A nanobody against a Toprim domain-containing protein

The starting design was a nanobody of 120 residues, seated against a largely helical surface of a Toprim domain-containing protein from a Phycisphaerae bacterium. Nothing here was measured: the structures were predicted, and every verdict on binding was inferred from them.

The target sequence: MRDLKELPALAPAGITADGYDYLLSRGMPSGRLDALIPQFDLRYDDQERRVVFPVREGVIDLGYTARAIDTKQRKRWLSHPVEGGHKVVIYEPDRVLAGGDTLFVVEGPFDALMVTAAMQPANASVATAFFGSLPTVEQLAYVTNAIPLYRMVYIMLDANVYGRCRRLAQDLAKATGAPNVGSIHIGGENRDPGATRFPELEALVAFASASWQTEIRWMWERRLVFGSVG

The starting nanobody: QLQLVESGGGLVQPGGSLRLSCAASGFTFSSYPMAWVRQPHGKGLEYIAQILVDPNKKYYSDSVKGRFTISRDNAKNTLYLQMNSLKPEDTAMYYCAKSIFDDFEFSIYKGQGTQVTVSS

Modelled complex:
């Protein structure tokens, strides 16, 4: 795969248009997408036909991961320069460690993009990813250090690993003593591929971001009565 | 028993107005943020409006901002949506919704919905 600087920025026209249209086809409004392209430095590889997500920590360039837009491609994701090399960081760690209202922890950077698009513009919410369903010790350390910087942290992995999602939220809450960690179930138990995730994701993200005050106060009150092992 | 019952939907011409209501029971209504979501036929749920425990804190999706107004009457356990300047693209099933947080899991409870159809 080519180096990042050789890849053009994602745009609605020209050789990147197929990548742009792919993201629109997932339900994201064009106004939201246009704002997110420079924010995440989204690019397109027209030879591989992949949307490119740069991976950085501060000024350190860790390469990128690239999402296939064609269903006939063998692998959904390819990493550059090293396969699996991104599991030493979370997605967009500088943004995560700046803090905010709500942190959403998802599986991949495409999910993080979709959750960010689903946020209300006035919210100071952030989405990050593990680049998979099983976080490394390093990735857990990033999330643990982030917990006190947010009013609420939600673990929101794919539906097929929901049991791990809730257990991870429980383990993080127990290990840190923090009352502000929970899980969100994306999609139902069904495996209906026709159901669109974006409009339901918008509803979940909006509600989850607004509900923290009531739910955290209740969790805090339980914690004072029953301790953190509740 | 937790219950949300939507009403006030119907057929209306473009440019018209409707007021939706949601009667809530089985929980302390005044302690929860509430939302309206909608589902156009054959599509997923769309977030449209939210009102917090502080009824002056309201949020709207870009598609309805300036046209719709969410409000609540905590004495009557009722959530409202005033819809003005209705467009054909507002045609959908409309639901009120409440958060559920149990055993470290967040989820959304919605009622059965009320149909709004905007057509000439």
């Amino acid at each position: 795969m080519r180096d990042l600087k050789e890849l053009p920025a994602l745009a609605p026209a020209g050789i990147t248009a197929d990548g742009y249209d792919y993201l629109l086809s997932r339900g994201m409004p064009s106004g939201r997408l246009d704002a997110l392209i420079p924010q995440f430095d989204l690019r397109y590889d027209d030879q591989e036909r992949r949307v490119v997500f740069p991976v950085r920590e501060g000024v350190i360039d860790l390469g990128y991961t690239a999402r296939a837009i064609d269903t006939k491609q063998r692998k959904r994701w390819l990493s550059h320069p090293v396969e699996g090399g991104h599991k030493v960081v979370i997605y967009e760690p500088d943004r995560v460690l700046a803090g905010g209202d709500t942190l959403f922890v998802v599986e991949g950077p495409f999910d993080a993009l979709m959750v960010t698009a689903a946020m209300q513009p006035a919210n100071a919410s952030v989405a990050t990813a593990f680049f998979g369903s099983l976080p490394t010790v390093e990735q857990l350390a990033y999330v643990t250090n982030a917990i006190p910087l947010y009013r609420m942290v939600y673990i929101m992995l794919d539906a097929n690993v929901y049991g791990r999602c809730r257990r991870l939220a429980q383990d993080l809450a127990k290990a840190t003593g923090a009352p502000n960690v929970g899980s969100i179930h994306i999609g139902g138990e069904n495996r209906d591929p026709g159901a669109t995730r974006f409009p339901e994701l918008e509803a979940l993200v909006a509600f989850a971001s607004a509900s923290w005050q009531t739910e955290i106060r209740w969790m805090w009150e339980r914690r004072l009565v029953f301790g953190s092992v509740g | 028993q937790l219950q949300l019952v939507e009403s006030g939907g119907g057929l209306v011409q473009p440019g018209g107005s409707l007021r939706l209501s949601c009667a809530a029971s089985g929980f302390t209504f005044s302690s929860y943020p509430m939302a309206w979501v909608r589902q156009p036929h054959g599509k997923g749920l769309e977030y449209i409006a939210q009102i917090l425990v502080d009824p002056n804190k309201k949020y709207y999706s870009d598609s309805v901002k300036g046209r719709f107004t969410i409000s609540r009457d905590n004495a009557k356990n009722t959530l409202y949506l005033q819809m003005n300047s209705l467009k054909p693209e507002d045609t959908a099933m409309y639901y009120c919704a409440k958060s559920i947080f149990d055993d470290f899991e967040f989820s959304i409870y919605k009622g059965q919905g009320t149909q709004v159809t905007v057509s000439s």

Numbering ran sequentially along each chain, with no antibody scheme; residues named here belong to the binder if numbered below 120 and to the target if above 150. The nanobody's third hypervariable loop, CDR3, lay along a target strand, where Phe104 and Phe106 made backbone hydrogen bonds with Ser183. Its Asp103 and Glu105 formed salt bridges with target Arg166, while Ala35, Ala97, Ser99, Phe106 and Ile108 gathered around target Phe207. Each new design was made from the best so far, the incumbent, and compared with it.

1. The first design carried two CDR3 substitutions, F101G and D103T. Phe101 had rested against target Met152, Gly182, Glu215 and Met219, while Asp103 had paired with Arg166 and hydrogen-bonded to Gln170. The result was a predicted loss, and the nanobody could not be placed with confidence. Removing an aromatic ring, loosening the loop with glycine and giving up a charge could each have contributed.

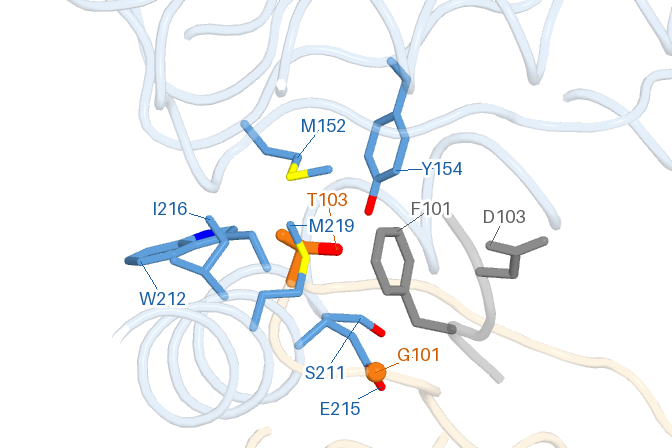
F101G and D103T laid onto the earlier pose, with old side chains gray, new ones orange and target residues, including Met152, Glu215 and Met219, blue. The close-ups each come from a single predicted structure, whose polar contacts are dashed; the text follows the consensus of the predictions, so the two can differ.

2. Next came F101N with F104Y. Phe101 had covered the patch between target Met152 and Met219, and the ring of Phe104 had leaned on Gln170 and Ala173 in a target helix. The calculation disfavored the pair and offered no reliable pose. Small, polar asparagine seemed a poor partner for two methionines, although its effect was not separated from the tyrosine's.

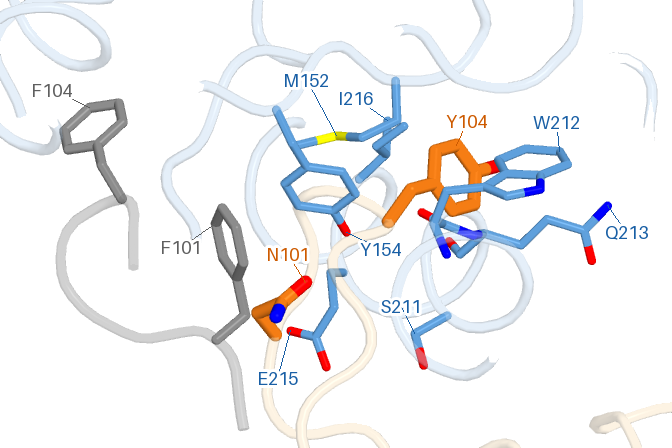
F101N and F104Y superimposed on the earlier pose, with target Met152, Tyr154 and Glu215.

3. This design combined S99G, E105A and I108P. Ser99 and Ile108 had both touched target Phe207, the serine also hydrogen-bonding to Ser211, and Glu105 had engaged Tyr162 and Arg166. A predicted loss followed, leaving the starting design as the incumbent. No trustworthy contacts emerged, but glycine and proline near opposite ends of CDR3 may have changed its shape and thinned the packing around Phe207.

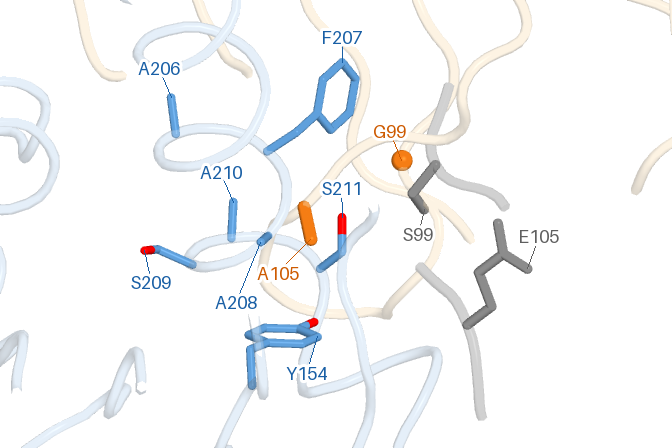
E105A and S99G laid onto the earlier pose, with target Tyr154, Phe207 and Ser211.

4. F104Y was then paired with E105L. Phe104 had lain against target Gln170 and Ala173, and Glu105 had made a hydrogen bond to Tyr162 and a salt bridge to Arg166. This was a predicted gain, and both substitutions were carried forward. Tyr104 kept the old contacts and added Ala169, while Leu105 traded the polar interactions for packing against Arg166, Ile184 and His185. Closer nonpolar contact beside the paired backbones probably outweighed the lost salt bridge, though neither substitution could be credited alone.

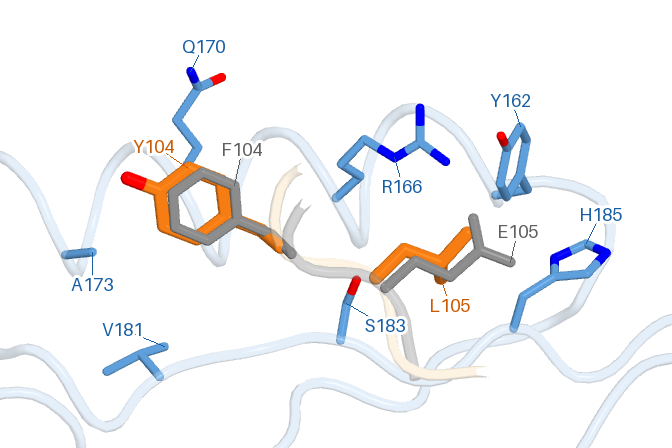
F104Y and E105L among target Tyr162, Arg166, Gln170, Ala173 and His185.

5. On the new incumbent, the substitutions were Y104T and I108R. Tyr104 had covered target Ala169, Gln170 and Ala173, and Ile108 had sat against Leu204 and Phe207. The design was strongly disfavored by the calculation, with no dependable placement. Threonine was probably too short to replace the ring, and arginine would have brought a charge to a hydrophobic surface.

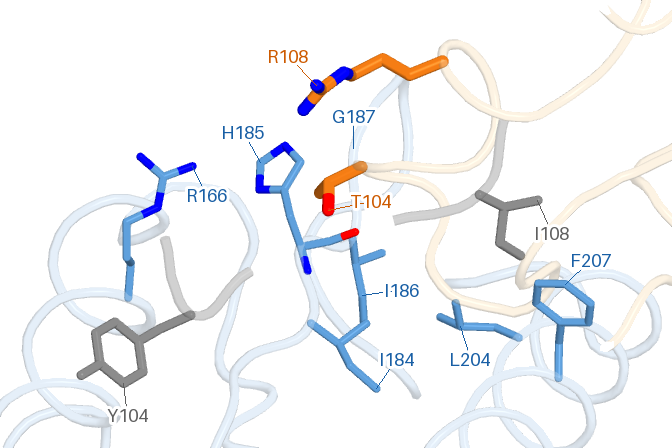
Y104T and I108R overlaid on the earlier pose, with target Arg166, Ile184, Leu204 and Phe207.

6. S99A, Y104W and L105T were tried together. In the incumbent, Ser99 had touched target Phe207 and hydrogen-bonded to Glu215, Tyr104 had lain on the helix around Gln170, and Leu105 had met Arg166, Ile184 and His185. The calculation returned a loss, and the pose was uncertain. Alanine lacked the serine's hydroxyl, tryptophan needed more room and threonine offered less nonpolar surface; any of these might have been responsible.

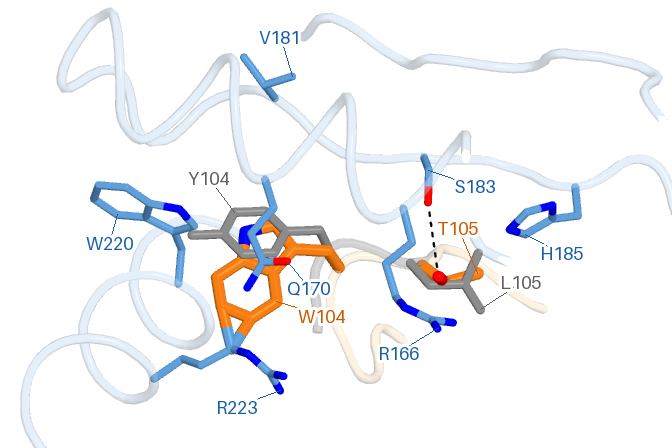
Y104W and L105T with target Arg166, Gln170, Ser183 and His185.

7. This design brought together L52A, Y104L and L105Y. Leu52, in CDR2, had only grazed target Ala210, whereas Tyr104 had pressed on Ala169, Gln170 and Ala173, and Leu105 on Arg166, Ile184 and His185. The predicted loss was large, and no convincing complex formed in the model. Swapping tyrosine and leucine preserved the composition of CDR3, which suggested that each site needed its own shape, although L52A may also have mattered.

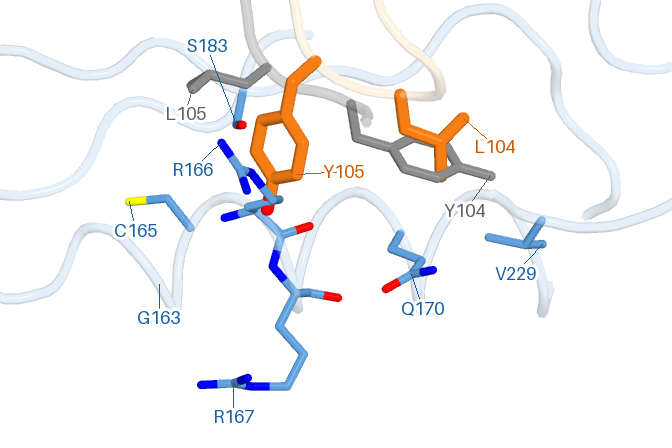
Y104L and L105Y laid onto the earlier pose, with target Arg166, Gln170 and Ser183.

8. Y32W and L52R changed CDR1 and CDR2, respectively. Tyr32 had rested on target Thr214, and Leu52 had been just within reach of Ala210. The calculation favored this design, which became the incumbent. Trp32 retained Thr214 and added Trp218, and Arg52 lay more fully against Ala210. Elsewhere, Ser99 lost its hydrogen bond to Glu215, and Phe101 left Met152 and Met219. The greater reach of the two new side chains apparently more than compensated.

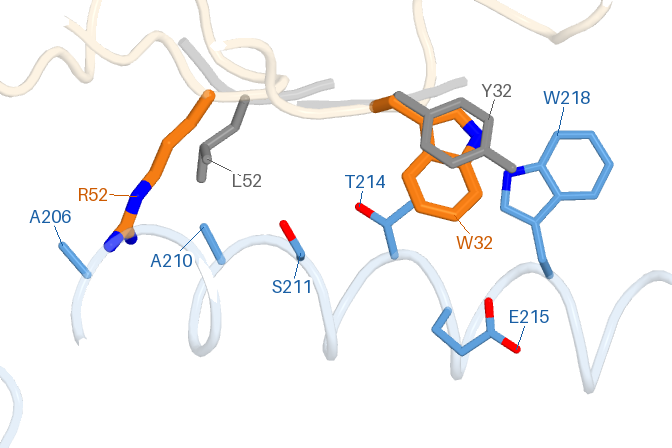
Y32W and L52R with target Ala210, Thr214 and Trp218.

9. The next substitutions were S31F, D103I and F106P. Ser31 had hydrogen-bonded to target Thr214 and Arg217, and Asp103 had paired with Arg166. Phe106 had nestled among Ile184, Leu204, Phe207 and Ala208 while bonding to the backbone of Ser183. A large predicted loss resulted, without a credible pose. Proline was the leading suspect, since it removed both the aromatic ring and the amide hydrogen used in strand pairing, but the other substitutions also took away polar side chains.

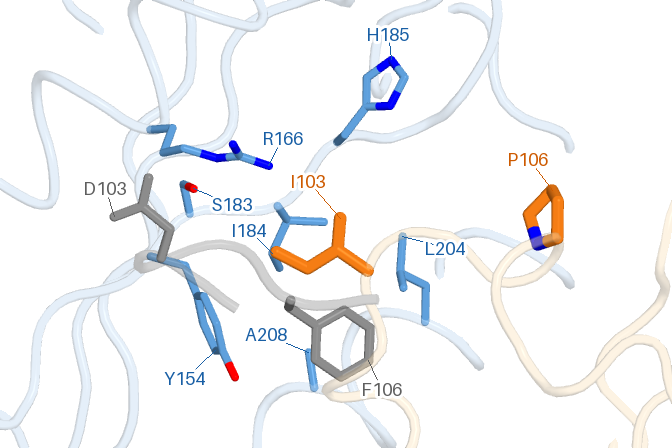
F106P and D103I superimposed on the earlier pose, with target Arg166, Ser183, Ile184 and Leu204.

10. R52W, N56S and D102E came next. Arg52 had lain against target Ala210, Asn56 had made no lasting contact, and Asp102 had only brushed Arg166. The design gave a large predicted gain, and all three substitutions were kept. Trp52 covered Ala206 as well as Ala210, Ser56 still had no steady partner, and Glu102 lightly touched Met219, Trp220 and Arg222. Ser31 lost its bond to Arg217, Trp32 left Thr214, and Phe101 left Glu215. The small alanines, a helical turn apart, plausibly offered a flat bed for the indole ring, but no design isolated that substitution.

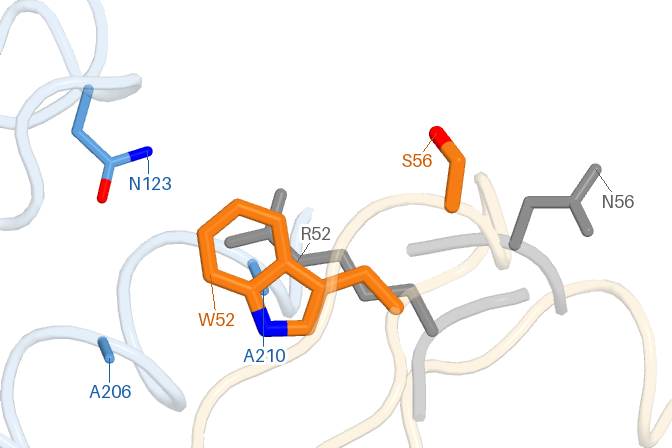
R52W and N56S with target Ala206 and Ala210.

11. This design made the substitutions A35G and Y104E. Ala35 had set its methyl group against target Phe207. Tyr104, besides its contacts around Gln170, had by now reached Trp220 and hydrogen-bonded to Glu221. The pair was disfavored by the calculation. Gly35 scarcely met Phe207, and Glu104 kept the Ser183 backbone bonds but packed only against Gln170. The nanobody shifted, bringing Val37 to Phe207 and Glu46 and Tyr47 to Pro199, while Pro33 left Phe207 and Ser211 and Gln50 lost its bond to Ala203. The new framework contacts apparently could not repay the lost packing.

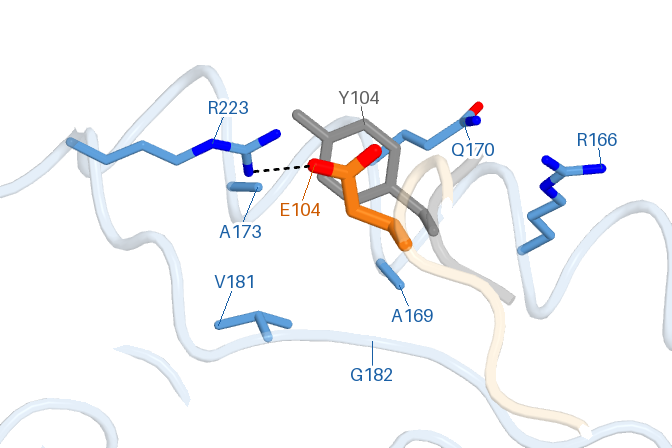
Y104E with target Arg166, Ala169, Gln170 and Ala173.

12. F101H was combined with I108N. In the incumbent, Phe101 had sat against target Ser211, Ile216 and Trp220, and Ile108 against Phe207. The calculation strongly disfavored the design and left its position unresolved. Both substitutions put polar groups on largely nonpolar surfaces, where the cost of shedding water may have gone unrepaid.

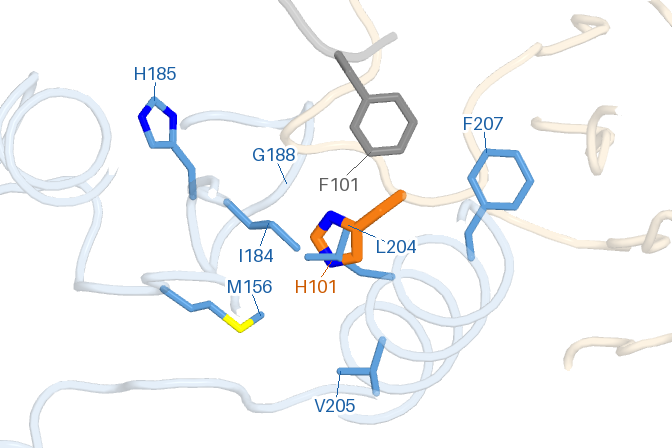
F101H laid onto the earlier pose, with target Ile184, Leu204 and Phe207.

13. S99Y and L105P followed. Ser99 had fitted beside target Phe207 and hydrogen-bonded to Ser211, and Leu105 had contacted Ile184 and His185. Here the predicted loss was large, with no pose firm enough to inspect. Tyrosine may have been too bulky for the serine's space, and proline may have distorted the stretch that paired with Ser183.

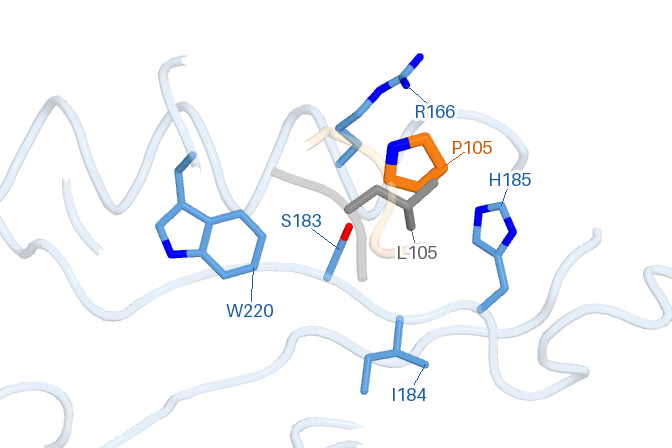
L105P overlaid on the earlier pose, with target Ser183, Ile184 and His185.

14. Two serines were replaced in S31Q and S99I. Ser31 had made a backbone hydrogen bond to target Gln213, and Ser99 had engaged Phe207 and Ser211. The design was heavily disfavored by the calculation and could not be reliably positioned. Because a backbone bond can survive a change of side chain, the likelier cause was isoleucine, which added branched bulk near Phe207 and had no hydroxyl for Ser211.

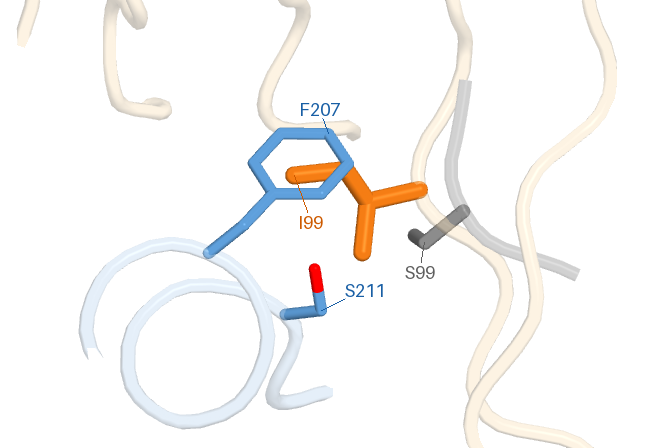
S99I laid onto the earlier pose, with target Phe207 and Ser211.

15. This design carried W32Y, W52N and L105E. Trp32 had rested on target Gln213 and Met219, Trp52 on Ala206 and Ala210, and Leu105 on Ile184 and His185. The outcome was a large predicted loss. In a shifted pose, Tyr32 only skimmed Glu215, and Asn52 hardly reached Ala210 and Gln213. Glu105 recovered its original hydrogen bond to Tyr162 and salt bridge with Arg166, but these seemed unable to replace the packing given up across the three sites.

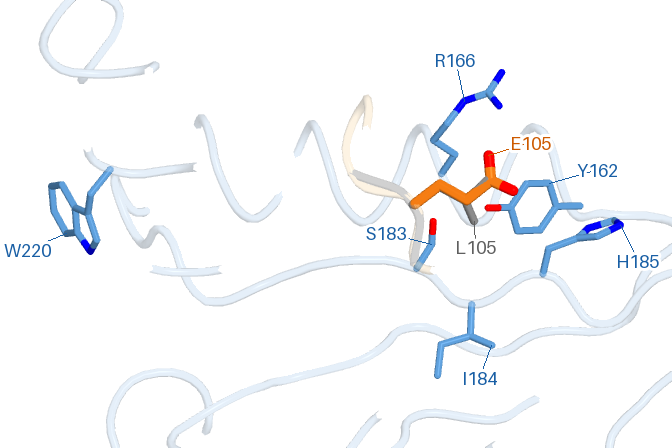
L105E with target Tyr162, Arg166, Ile184 and His185.

The best design overall was the tenth, a large predicted gain over the start with a confidently modelled interface. It carried Y32W, L52W, N56S, D102E, F104Y and E105L.

Its sequence: QLQLVESGGGLVQPGGSLRLSCAASGFTFSSWPMAWVRQPHGKGLEYIAQIWVDPSKKYYSDSVKGRFTISRDNAKNTLYLQMNSLKPEDTAMYYCAKSIFEDYLFSIYKGQGTQVTVSS

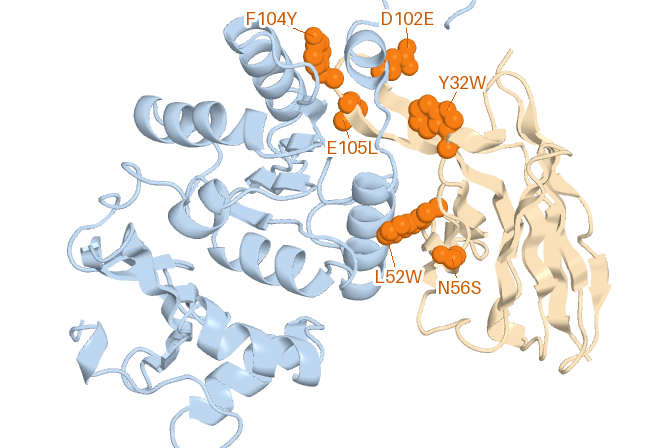
The final complex, with the target pale blue, the binder pale orange and the side chains that differ from the start as orange spheres.

What, then, did this target want from a binder? The predictions favored a CDR3 whose backbone paired with target Ser183 through positions 104 and 106, together with close packing around target Phe207 from Pro33, Ala35, Tyr47, Phe106 and Ile108. Within the loop, they favored a small serine at 99, phenylalanine at 101, an aspartate at 103 facing Arg166, tyrosine at 104 and leucine at 105. Outside it, they favored broad aromatic side chains at 32 and 52, the latter lying over target Ala206 and Ala210.

The predictions disfavored designs that introduced proline or glycine into CDR3, bulk at 99, polar residues at 101 or 108, or a nonaromatic residue at 104. Since substitutions always came in groups, these preferences remained inferences, but together they pointed toward preserving the paired backbone and extending well-fitted nonpolar contact around it.